Engineer: The target is the bacterial ubiquinone/menaquinone biosynthesis methyltransferase UbiE/COQ5, and the binder is a nanobody, numbered sequentially.

Target sequence: MDMLSIARQKSNQVTWIEGDMTQFELKQKFNIITIFCDSLNYLSTDKDVKKTFQTVFHHLSDNGVFIFDVHTAYKMNTLFNNQSYIDETDNVFVGWDAIKGKEPLSVYHEMTFFVMQQDRSYQRFDESHYQRTFYEDTYKNFLKQVGFTDIKTFTDFNIEEHNENAHRLFFVVQK

Starting nanobody: EVQLVESGGGVVQPGGSLRLSCVASRITYPLILMAWYRQTPGNQRDWLATIVIGGNTFYADSVKGRFTVSRDNAKNTVYLQMNSLRPEDTALYYCRDFVFDYWGQGTLVTVSS

Analyst: All structures and outcomes here come from computation, not experiment.

Engineer: Quick check on Pro30Ala in the nanobody's CDR1: predicted gain, loss, or wash?

Analyst: A wash, so the starting design remains the current lead. Alanine rests against target Phe157, as proline does. The pose shifts, trading contacts with target Gln9, Asn12 and Val14 for ones with Ile67 and Ile159. The proline ring seems dispensable.

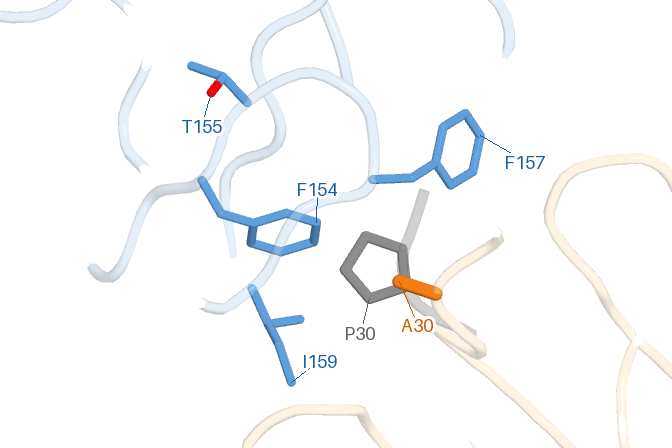
Pro30Ala near target Phe154, Thr155, Phe157 and Ile159, with the old side chain gray, the new one orange and target residues blue. Here and below, any dashes link polar atoms that lie close in one sampled model; some don't hold up in repeat predictions, and the text doesn't count them.

Engineer: Is the Ile53Trp variant, in CDR2, predicted to hold onto the target as well as before?

Analyst: No, far less well. Isoleucine packs against target Phe154, while the tryptophan variant has no reliable pose. Its bulky rings may not fit there.

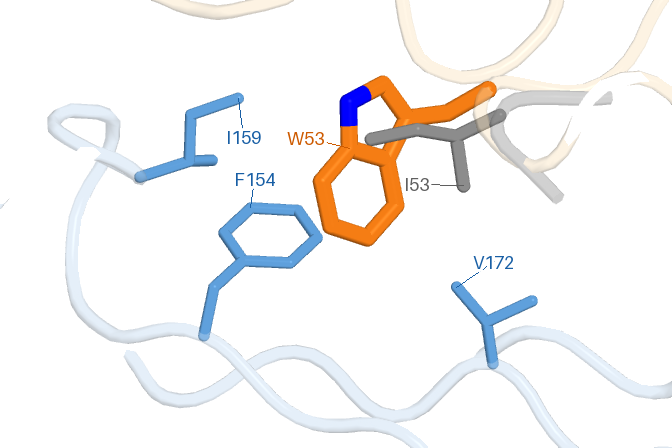
Ile53Trp near target Phe154, Ile159 and Val172.

Engineer: Does Phe58Thr, also in CDR2, favour or disfavour predicted binding?

Analyst: It strongly disfavours it. Phenylalanine lies against target Asn31 and Ile32, and with threonine no convincing complex emerges. A short, partly polar side chain probably cannot cover that surface.

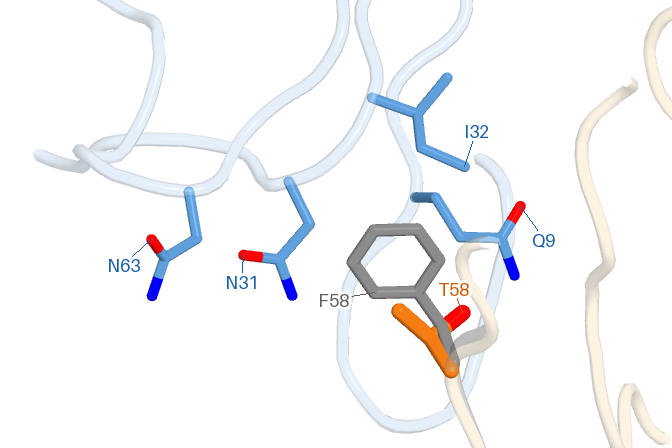
Phe58Thr, overlaid on the earlier pose, near target Gln9, Asn31, Ile32 and Asn63.

Engineer: Back in CDR1, is Pro30Arg a predicted gain, loss, or wash?

Analyst: A wash, and the lead stays. Proline's packing on target Phe157 gives way to a hydrogen bond from arginine to the target's Thr155 backbone. Binder Val52 picks up target Ile67, but binder Thr28 loses its backbone hydrogen bond with Phe157. These exchanges may cancel.

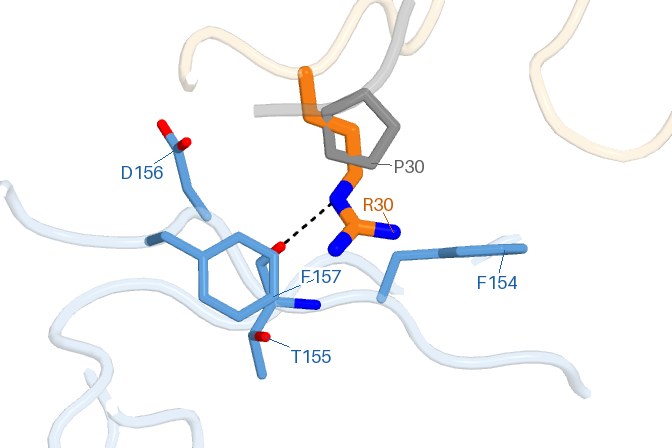
Pro30Arg near target Phe154, Thr155, Asp156 and Phe157.

Engineer: With Phe58Leu, is the nanobody expected to hold on as well?

Analyst: No, it fares much worse. The ring's contacts with target Asn31 and Ile32 give way to an uncertain pose. Leucine is hydrophobic too, so that property alone appears insufficient.

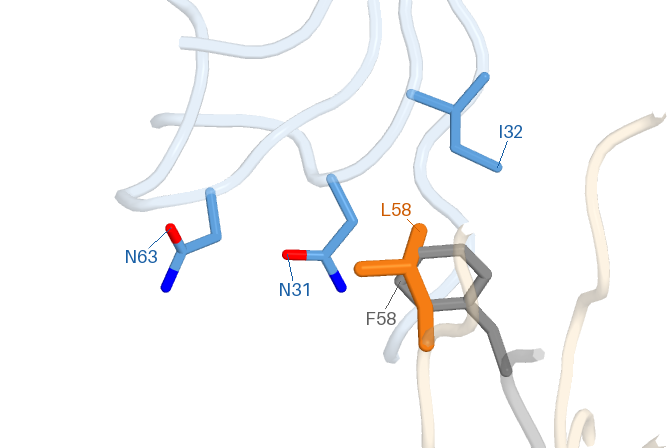
Phe58Leu near target Asn31, Ile32 and Asn63.

Engineer: Do the predictions favour or disfavour Val99Tyr in CDR3?

Analyst: They favour it, and it becomes the current lead. Valine touches target Phe36 and Phe170. Tyrosine keeps those, adds Cys37 and Asp69, and hydrogen bonds to Asp69 and Arg168. A ring tipped with a hydroxyl seems well suited to this mixed aromatic and charged patch. As the pose shifts, binder Phe100 leaves target Cys37 and Arg168, while binder Val52 meets Ile67 and the binder's Gly54 backbone bonds to Lys152.

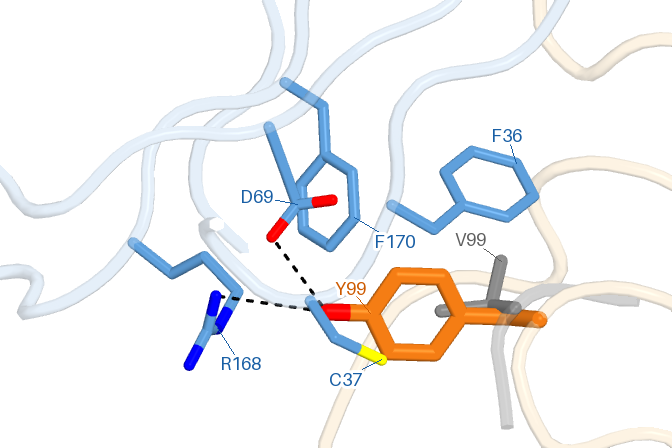
Val99Tyr near target Phe36, Cys37, Asp69, Arg168 and Phe170.

Engineer: With Tyr99 in place, is Phe58Leu a predicted gain, loss, or wash?

Analyst: A loss. In the current lead, phenylalanine spans target Asn31, Ile32 and Val65, whereas leucine reaches only Ile32. A pose survives this round, perhaps because Tyr99 anchors it.

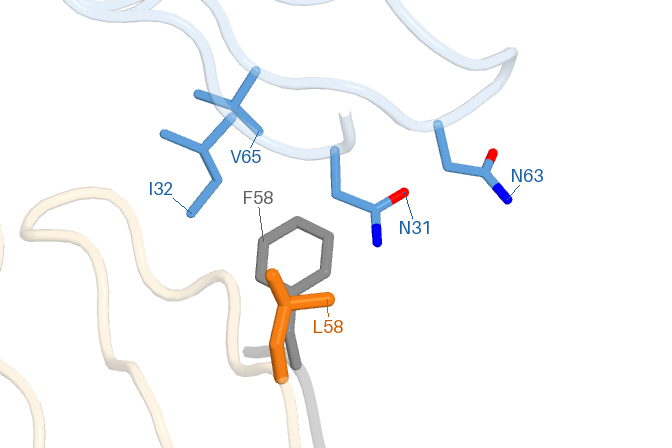
Phe58Leu near target Asn31, Ile32, Asn63 and Val65.

Engineer: Does the Tyr99Asn variant hold on as well in the model?

Analyst: No, far less well, with no dependable pose to replace tyrosine's packing and hydrogen bonds. Asparagine can form such bonds, but probably lacks the reach for target Asp69 and Arg168 and the hydrophobic surface for Phe36 and Phe170.

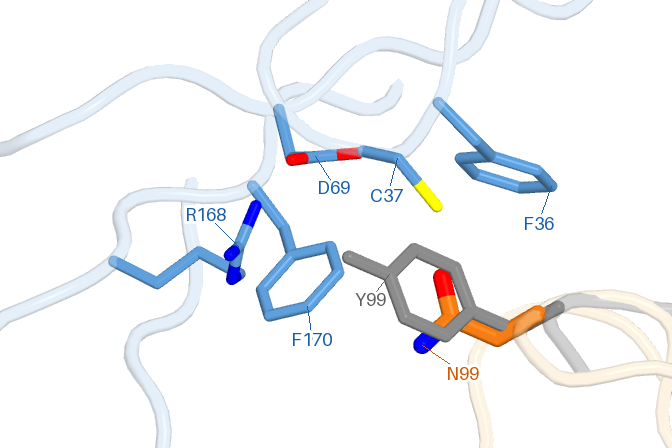
Tyr99Asn near target Phe36, Cys37, Asp69, Arg168 and Phe170.

Engineer: Is Phe58Asn expected to favour binding or disfavour it?

Analyst: To disfavour it heavily. Even with Tyr99, the nanobody cannot be placed with confidence. A small amide is presumably a poor substitute for the ring over target Asn31, Ile32 and Val65.

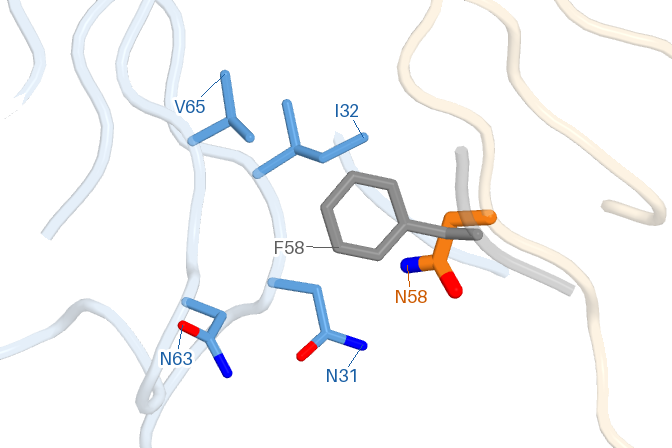
Phe58Asn near target Asn31, Ile32, Asn63 and Val65.

Engineer: Val52Trp in CDR2: predicted gain, loss, or wash?

Analyst: A large loss. Valine nestles against target Ile67 and Val172, and the tryptophan variant yields no trustworthy pose. There may be too little room against those strands.

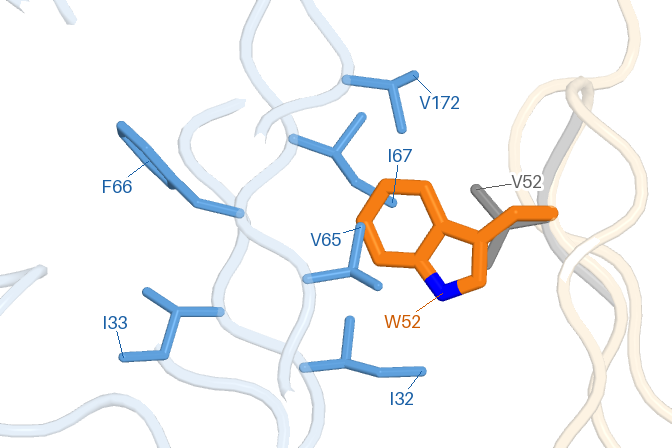
Val52Trp, overlaid on the earlier pose, near target Ile32, Val65, Ile67 and Val172.

Engineer: Is the Asn56Ile variant, in the same loop, predicted to hold on as well?

Analyst: Yes, and even better, so it joins Tyr99 in the current lead. Asparagine touches target Val65 and hydrogen bonds to Gln174, while isoleucine packs against both. That bond goes, as does the one from binder Gly54 to target Lys152. Hydrophobic cover of Val65 is plausibly worth more than polar bonds that water could also supply.

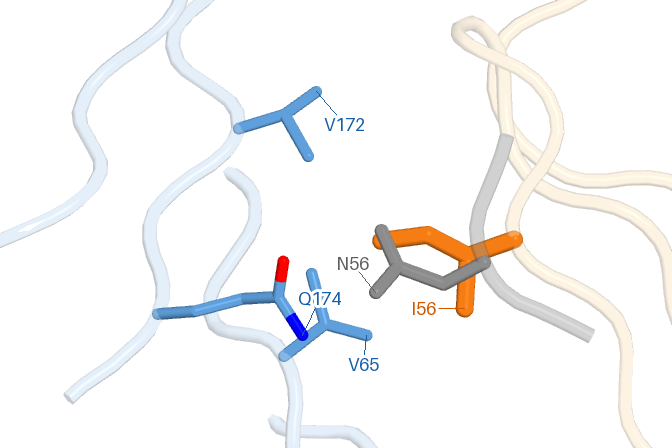
Asn56Ile near target Val65, Val172 and Gln174.

Engineer: Does Val52Thr favour or disfavour modelled binding?

Analyst: It sharply disfavours it, leaving no credible pose. Threonine is about valine's size, so the likely trouble is a hydroxyl facing the hydrophobic Ile67 and Val172 of the target, where valine packs.

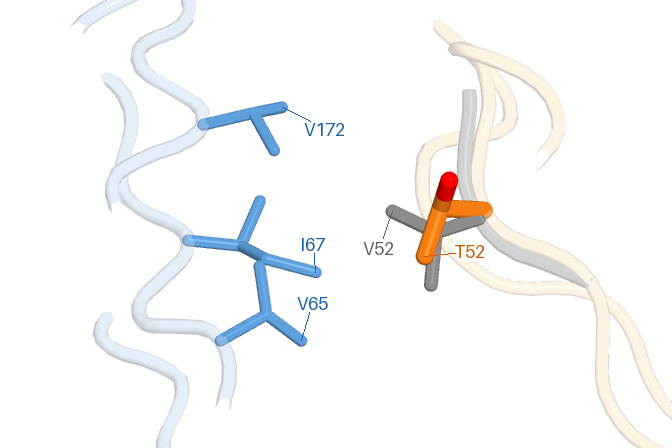
Val52Thr, overlaid on the earlier pose, near target Val65, Ile67 and Val172.

Engineer: What is the prediction for Phe98Leu in CDR3: gain, loss, or wash?

Analyst: A large loss. Phenylalanine only grazes target Phe36 and leucine only brushes Val14, which explains little. The pose does shift: binder Leu33 leaves target Phe36 and binder Val52 leaves Ile67 and Val172, while CDR1 gains contacts with Phe154 and Ile67. The ring may help position the loops indirectly.

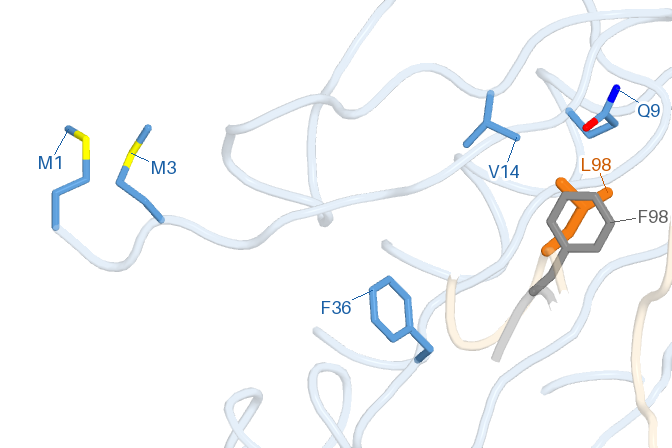
Phe98Leu near target Met3, Val14 and Phe36.

Engineer: Is the Phe58Ile variant expected to keep its hold?

Analyst: It holds on less well. The pose moves, and isoleucine retains target Ile32 but loses Asn31 and Val65. As with leucine, a branched side chain seems unable to match the ring's breadth.

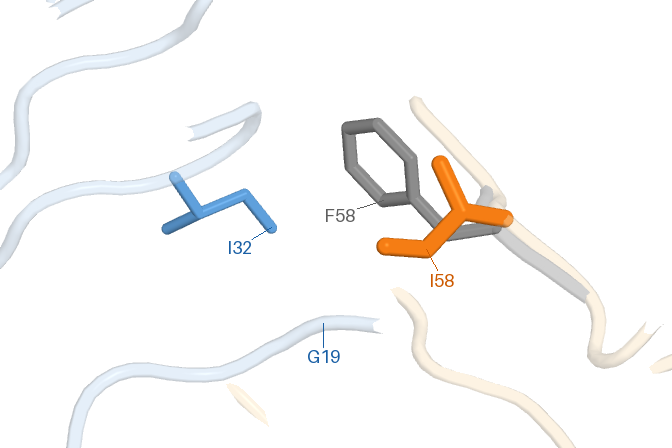
Phe58Ile near target Gly19 and Ile32, with the old binder overlaid on the new pose.

Engineer: Does Gly54Thr in CDR2 favour or disfavour predicted binding?

Analyst: It favours it, and joins Tyr99 and Ile56 in the current lead. Glycine hardly reaches target Phe154, whereas threonine packs against it and Val172, probably filling a gap. Binder Thr28 regains its backbone bond with target Phe157, binder Ile32 meets target Ile67, and binder Thr50 meets target Ile32. Binder Val52 eases away from Ile67 and Val172.

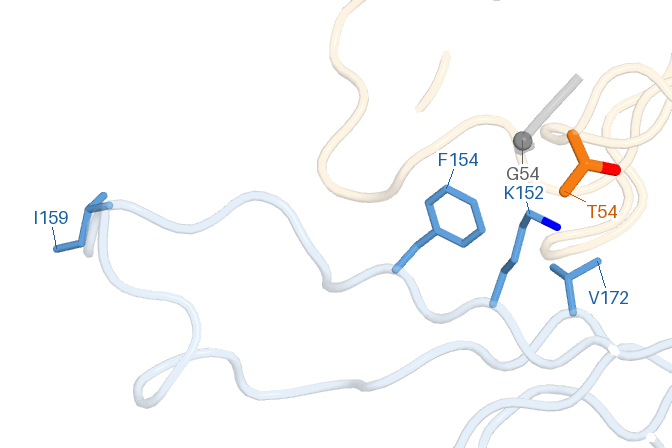
Gly54Thr near target Lys152, Phe154, Ile159 and Val172.

Engineer: With Thr54 present, is Val52Thr a predicted gain, loss, or wash?

Analyst: A loss, though milder than before. Valine now only skims target Val65, Ile67 and Val172, and threonine skims Val65 and Ile67. Binder Tyr99 gains target Thr34 and Ile67 but loses Cys37 and its hydrogen bond to Arg168, while binder Thr54 gains Lys152. Even in loose contact, a hydroxyl seems ill suited here.

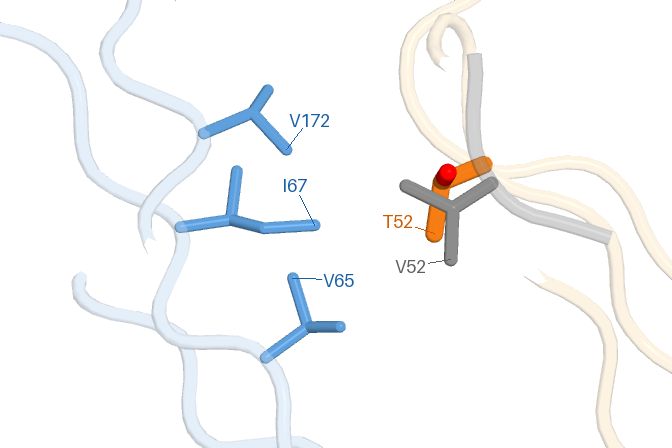
Val52Thr near target Val65, Ile67 and Val172.

Engineer: Which design comes out best overall?

Analyst: Gly54Thr+Asn56Ile+Val99Tyr, predicted to be far better than the start, with a confidently modelled interface.

Its sequence: EVQLVESGGGVVQPGGSLRLSCVASRITYPLILMAWYRQTPGNQRDWLATIVITGITFYADSVKGRFTVSRDNAKNTVYLQMNSLRPEDTALYYCRDFYFDYWGQGTLVTVSS

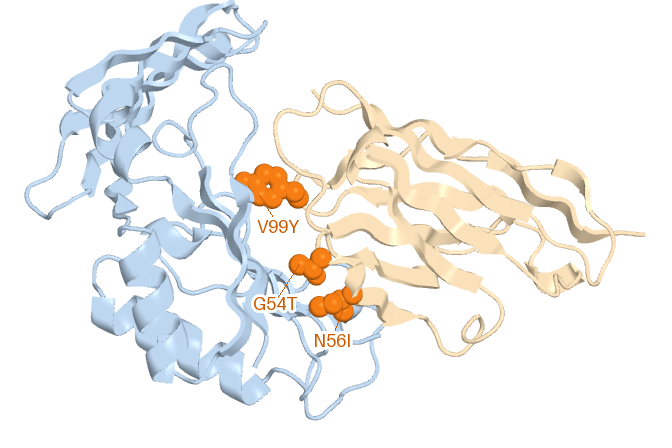
The final complex, with the target pale blue, the binder pale orange and the side chains that differ from the start as orange spheres.

Engineer: So what does this target want from a binder?

Analyst: The predictions favour hydrophobic cover of its strands, with well-placed hydrogen bonds. At binder position 99 they favour tyrosine, which packs on target Phe36 and Phe170 and bonds to Asp69 and Arg168. At 58 they favour phenylalanine's broad ring across target Asn31, Ile32 and Val65.

Elsewhere in CDR2, compact side chains do best: valine at 52, isoleucine at 53 against target Phe154, threonine at 54 against Phe154 and Val172, and isoleucine at 56 against Val65 and Gln174. CDR1 adds packing on target Ile67 and Phe170 and a backbone bond to Phe157, and its position 30 tolerates alanine or arginine in the starting design.

The predictions argue against tryptophan at binder positions 52 or 53, threonine at 52, asparagine at 99, and smaller side chains at 58. They also favour keeping Phe98 over leucine, even though its direct contact is slight.